# Designing a nanobody against a Corallococcus glycosyltransferase

The target is a glycosyltransferase family 2 protein from Corallococcus carmarthensis: MSNPTPKRPRVSVVIPAFNVERYLGAALASALGQTVEDVEVVVVDDGSTDGTVAVARGQGDARVRVFENERNQGPARTRNVAIEQARGEWIAILDADDWWKQDRLERLLGNRPANDVP

The starting nanobody, numbered sequentially like the target: QVQLVESGGGLVQAGGSLRLSCAASGFTSGIAITAWYRQAPGKEREWVAAINSSDGSTRYADSVKGRFTISRDNAKNTVYLQMNSLKPEDTAVYYCNVLLREAEGFYKIYWGQGTQVTVSA

Backbone model:
Amino acid sequence: MSNPTPKRPRVSVVIPAFNVERYLGAALASALGQTVEDVEVVVVDDGSTDGTVAVARGQGDARVRVFENERNQGPARTRNVAIEQARGEWIAILDADDWWKQDRLERLLGNRPANDVP
Amino acid sequence: QVQLVESGGGLVQAGGSLRLSCAASGFTSGIAITAWYRQAPGKEREWVAAINSSDGSTRYADSVKGRFTISRDNAKNTVYLQMNSLKPEDTAVYYCNVLLREAEGFYKIYWGQGTQVTVSA
């Protein structure tokens, strides 16, 4: 079934971030390095006062989209902002201070096809 | 089989009201979030409002705050968007979607077919 929006990534990896300059790089690398390649990574910064935004914007991967709250609004609201910006068929939450094994998304998707497969 | 059916759209004069419904059926797992989006001709889809199933909390886009109210009827498995003080710029196809929790931190998104709202001057 077609969606009125542009072509969708298979998975949107959603990363709410607040004062995680020390950890965010590893989280981003793990999301971008998944065996599932058709992803976008949506980072929402919740008004960080450290180098978190610079880490996010410095990735240089076109699949990364970065948004900033005007001020700190808390982790639940920041996650929800990321969800509303996500374009993917699936949403996977990644904490900014965590990282995934390479096949995390592949395992979560299981035998589900990327598109309607006969 | 999951189905989302929007209804309640139509033609209304500026200043009027409409109530949209998003009826959900066929779910094998729980809905985490239901949201409304809209898309005007030639524009990108934009988020309008959302309601969280676990705590009932709501969020609204700035352009609709104070005019629109999202609510949920658990008995009917239906989410409503009450739209008051409608303006011509609210003219769009309105879509609901749901996020189904498939695992911790992992959700499938389902979309409805949309319902047209037209606000005349």

All structures and binding effects here come from computation, not from experiment.

## Around the target's E84 helix

What does R59T do in the binder's CDR2? Predicted affinity stays about the same, so the start remains the working design. The arginine forms a salt bridge with target E84 but also sits near the positive R77, while threonine makes no lasting contact. Losing an attraction and a repulsion together may even out.

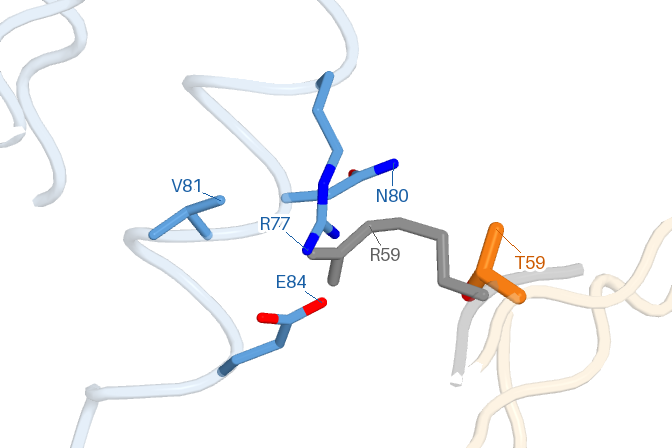
R59T beside target R77, N80 and E84, with the old side chain gray, the new one orange and target residues blue. The close-ups each come from a single predicted structure, whose polar contacts are dashed; the text counts only contacts that most of the models share.

How about I33R in CDR1? It is predicted to bind better and becomes the working design. Isoleucine only grazes target N80 and I83. Arginine rests against I83 and forms a salt bridge with E84, so its long stem and charged tip probably both suit this helix.

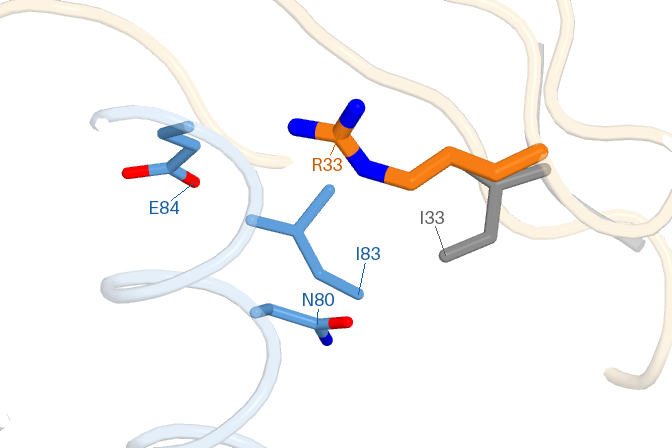
I33R with target N80, I83 and E84.

## CDR3 along the target's strand

What happens with G30R+I109M? The pair comes out ahead in the prediction and is carried forward, though the contacts don't show why. CDR1 position 30 has no steady contact either way. In CDR3, methionine keeps isoleucine's backbone hydrogen bond to target E89 and its packing against I91. The binder's R33 even loosens its hold on I83.

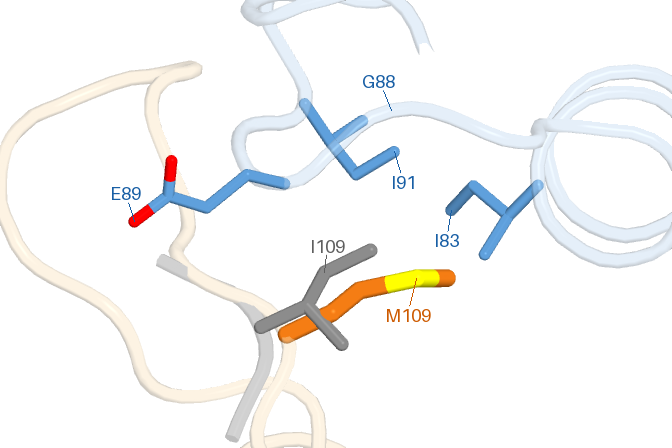
I109M with target I83, E89 and I91.

How does N52H+L99I+F106I+Y107D fare? Predicted affinity is far lower, and the binder shifts position. H52 in CDR2 settles against target N80, but CDR3 loses ground. I99 leaves target I91 and only brushes I83, I106 misses A92, and D107 keeps its backbone bond to I91 without tyrosine's packing against I91 and I93. Less cover over this hydrophobic strand is a likely cause.

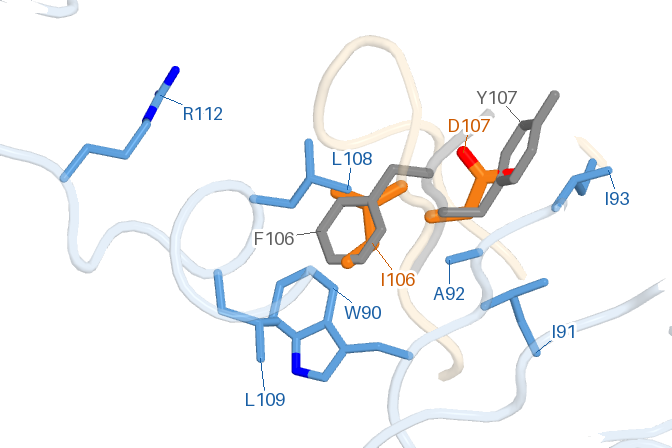
F106I and Y107D with target W90, I91, A92 and I93.

And R33G+L99D+Y107I+K108N? This design is predicted to bind much worse, with no reliable placement on the target. It replaces the leucine lying against target I83 and I91, the tyrosine over I91 and I93, and the lysine that pairs with E89 and leans on W90. It also removes R33's light touch on the helix. No single change can be blamed.

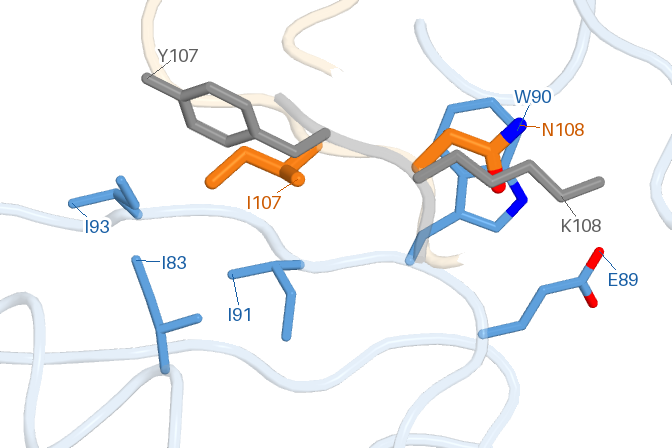
Y107I and K108N with target E89, W90, I91 and I93.

What comes of R33E+R59V+E104Q+F106L? It falls far behind in the prediction, and the binder moves. E33 finds a salt bridge with target R79 and a hydrogen bond to N80, V59 gives up the E84 bridge, and Q104 skims target L108. Meanwhile L106 loses A92, the binder's L99 and Y107 stop packing against I91, and G105 loses its backbone bond to I93. New contacts apparently cannot offset a looser grip on the strand.

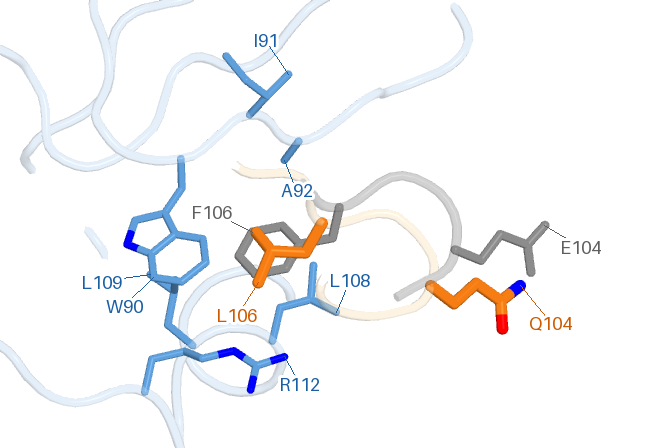
F106L and E104Q with target W90, A92 and L108.

Where does L99V+F106W land? It is predicted to bind worse. Tryptophan keeps phenylalanine's contacts with target W90, A92, L108 and L109 and adds V11 and I91. The shorter valine loses I91 and scarcely reaches I83. That makes L99V the suspect, although this pair alone cannot settle it.

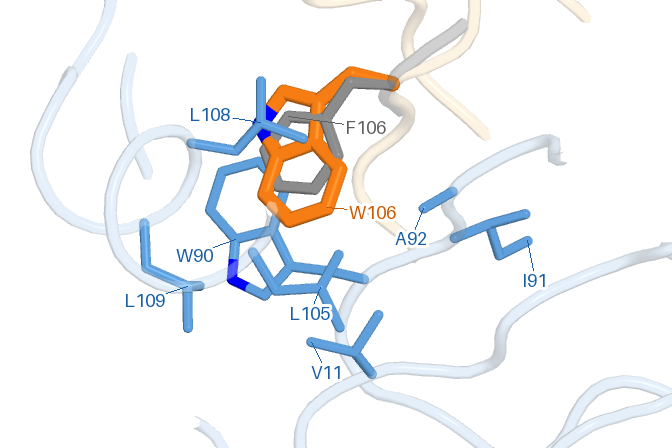
F106W with target V11, W90, I91, A92, L108 and L109.

What about F106I+K108S? The combination is predicted to be very damaging. I106 no longer reaches target L109, and S108 stays against W90 but loses the E89 salt bridge. The binder shifts, and its framework R45 gains a hydrogen bond to the backbone of target A86. Either shorter side chain could be responsible.

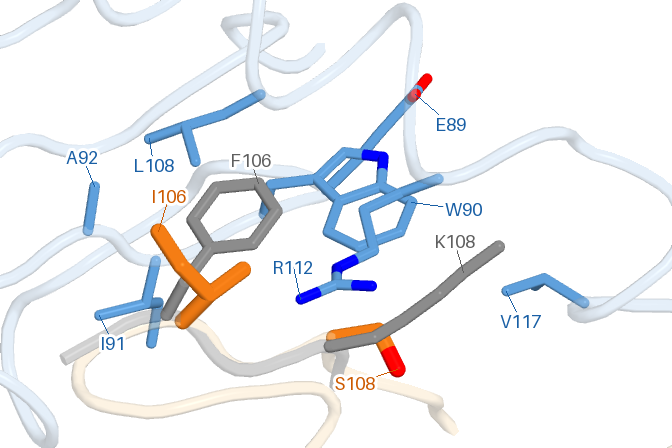
F106I and K108S with target E89, W90, A92 and L108.

## Beside the target's E89 and I91

What is the effect of M109E? Predicted affinity is lower. Glutamate keeps the backbone bond to target E89 and the contact with I91, and even adds a salt bridge with R8. Holding a charge against hydrophobic I91 may cost more than the bridge returns.

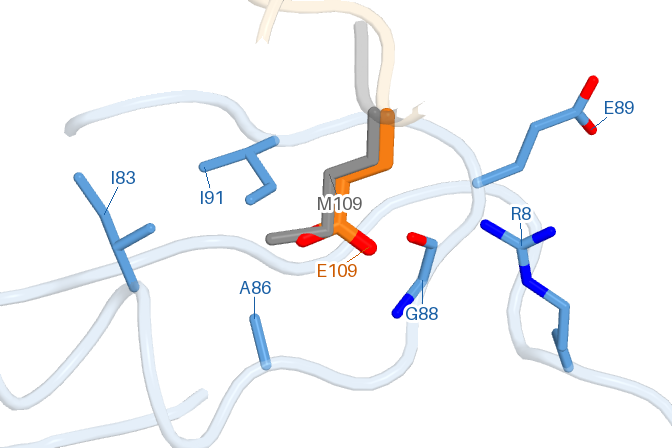
M109E with target R8, E89 and I91.

How does Y107V+M109F compare? It is predicted to bind far worse. F109 lies against target I83 as well as I91, but V107 cannot reach I93, and the binder's L99 loses I91. Both backbone bonds survive, which points to side-chain fit: valine may be too small, or the new ring may crowd its neighbors.

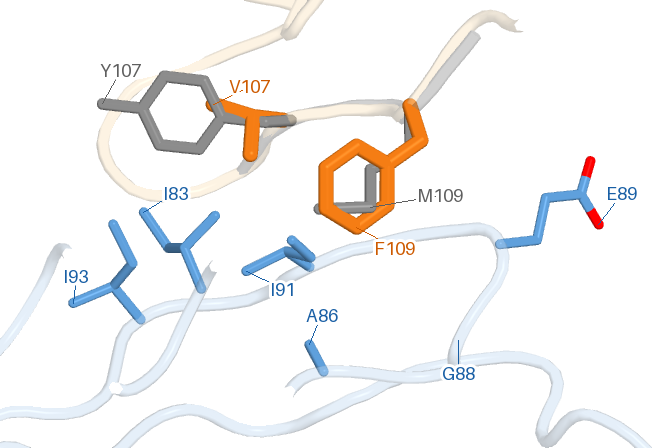
M109F and Y107V with target I83, I91 and I93.

## CDR3 near the target's W90 and I93

What does A103Q+F106Y+Y107N+K108N do? It comes out far behind in the prediction, without a dependable binding position. The binder's A103 only brushed target R112, so the other changes seem likelier causes. They add a hydroxyl to the ring facing target L108 and L109, remove the ring over I91 and I93, and take away E89's charged partner.

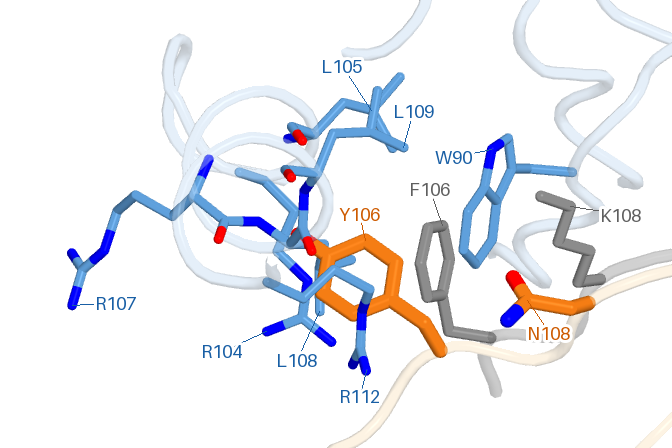
F106Y and K108N, laid onto the earlier design's pose, with target W90, L108, L109 and R112.

And L99K+G105R+F106L+Y107N? Predicted affinity is much lower, and the binder's placement is uncertain. Charged or polar groups replace the residues that covered target I83, I91 and I93, arginine replaces the glycine bonded to I93's backbone, and the ring beside W90 is gone. Such a nonpolar surface probably offers these polar groups little.

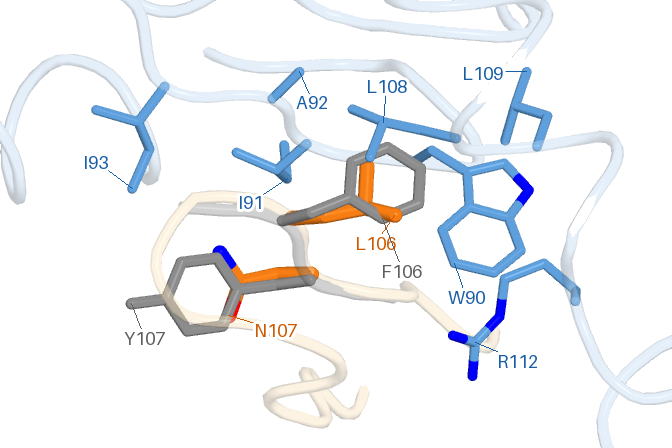
F106L and Y107N with target W90, I91, A92 and I93.

What does F106W do alone? It is predicted to be tolerated, with about the same affinity, and the working design keeps phenylalanine. Tryptophan again adds target V11 and I91 to the existing contacts, so there appears to be room but no reward for a larger ring. This also points to L99V as the cause of the earlier pair's loss.

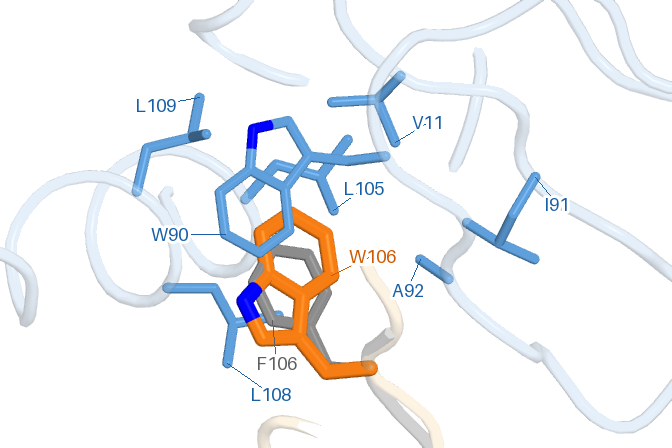
F106W with target V11, W90, I91, A92, L108 and L109.

How does N52T+R101Y+E102I+G105F turn out? It is predicted to bind better and becomes the working design. T52 and Y101 make no steady contact. I102 trades a salt bridge with target R112 for packing against R112 and P113, while staying on W90. F105 keeps the backbone bond to I93 and lays a ring against that residue.

Elsewhere, the binder's S29 and Y37 gain hydrogen bonds to target D116 and E84, R59 moves away from R77 and onto N80, and Y107 stops packing against I91. The added hydrophobic contact plausibly helps, but credit belongs to the whole set.

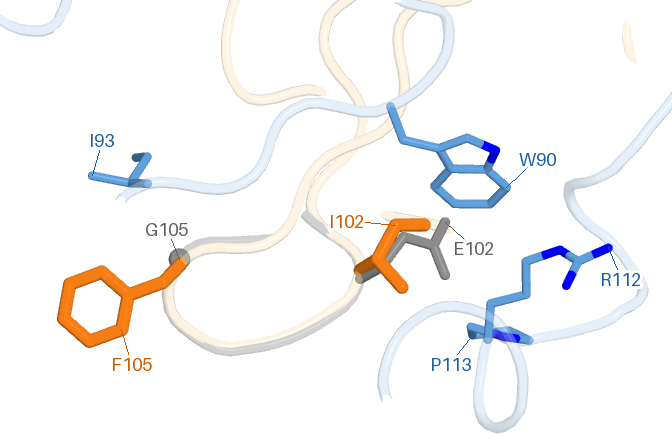
E102I and G105F with target W90, I93, R112 and P113.

## The base of CDR3

What follows from R33I+M109R? Predicted affinity drops. I33 rests on target I83 without the E84 salt bridge, and the binder's Y37 loses a hydrogen bond to E84. R109 bonds to the backbones of I83, A86 and G88 but gives up methionine's packing against I83 and I91, while Y107 regains I91. Both changes could contribute, since one undoes an earlier gain and the other again puts a charge at 109.

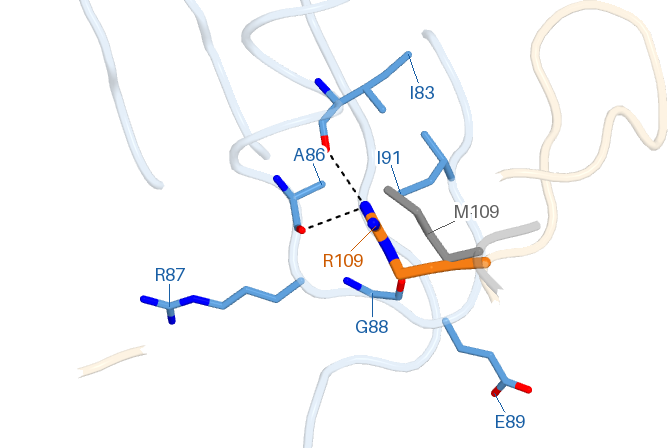
M109R with target I83, A86, G88, E89 and I91.

What about Y110M? The prediction is essentially unchanged, so the working design stays. Tyrosine only skims target P118, and methionine makes no lasting contact. The binder's S29 also loses its hydrogen bond to D116, suggesting that this edge contributes little.

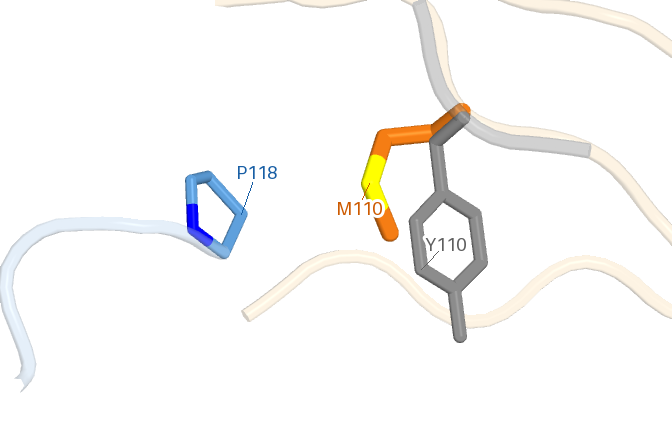
Y110M beside target P118.

How does F106L+Y107V+K108R+M109D do? It is predicted to be severely damaging, and the binder shifts. L106 leaves target L108 and L109 for R112, V107 loses I93, and R108 turns from E89 toward D116. D109 pairs with R8 but loses its packing and the backbone bond to E89. The binder's D55 gains a salt bridge with R77, while Y37 lets go of E84. Again, new charge pairs seem a poor substitute for a well-seated CDR3.

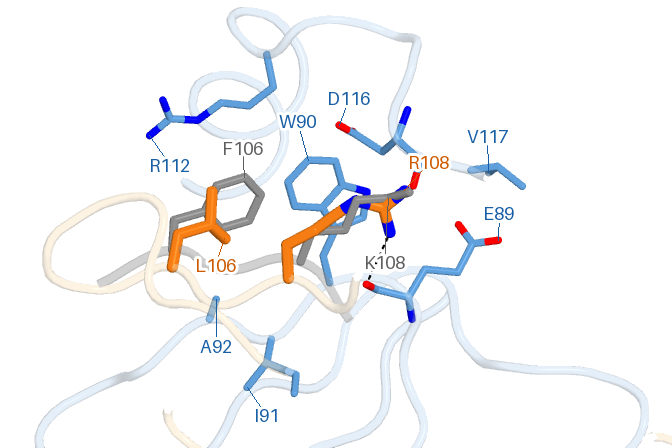
F106L and K108R with target E89, W90, A92, R112 and D116.

What happens with K108V+Y110A? It comes out about level in the prediction and is not carried forward. Valine loses the salt bridge but nestles against target E89, W90 and P118. A110 grazes P118 as tyrosine did, and the binder's S29 loses its bond to D116. Nonpolar contact can apparently stand in for the lysine's charge here.

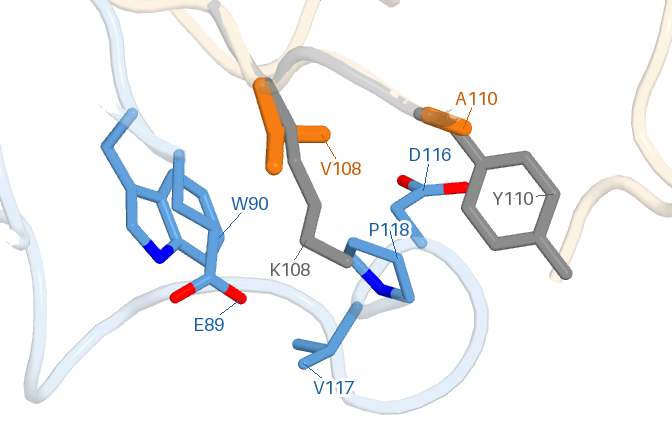
K108V and Y110A with target E89, W90 and P118.

## What this target wants

The best design carries G30R+I33R+N52T+R101Y+E102I+G105F+I109M and is predicted to bind far better than the start, with a confidently modelled interface: QVQLVESGGGLVQAGGSLRLSCAASGFTSRIARTAWYRQAPGKEREWVAAITSSDGSTRYADSVKGRFTISRDNAKNTVYLQMNSLKPEDTAVYYCNVLLYIAEFFYKMYWGQGTQVTVSA

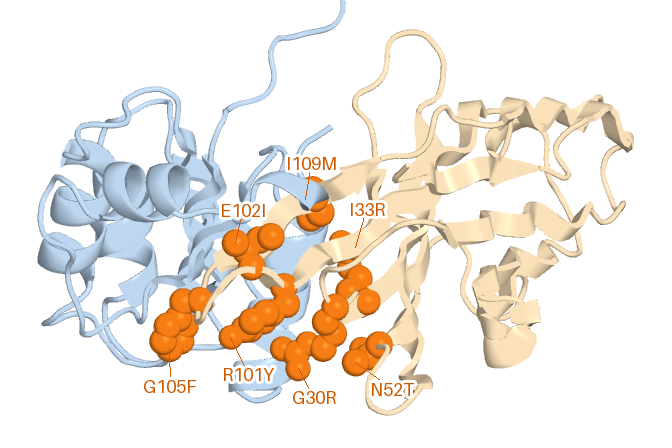
The final complex, with the target pale blue, the binder pale orange and side chains that differ from the start as orange spheres.

The predictions favor a CDR3 that runs along the target's strand, with backbone hydrogen bonds from binder positions 105, 107 and 109 to target I93, I91 and E89. Around those bonds they favor large hydrophobic side chains: leucine at 99 and methionine at 109 against target I83 and I91, phenylalanine or tryptophan at 106 among W90, A92, L108 and L109, and tyrosine at 107 over I93. The binder's I102 and F105 extend this surface, though they were only tested as part of a set.

On the helix, the predictions favor arginine at binder position 33, facing target E84. Positions 59 and 110 look permissive, and 108 accepts lysine or, alongside Y110A, valine.

They disfavor shortening the binder's L99 or putting a charge at 109, even when it brings new polar contacts. Every design with a nonaromatic residue at 106 or 107 is predicted to bind far worse, although each carries other changes too. Above all, the predictions argue against trading hydrophobic cover of the strand for extra salt bridges.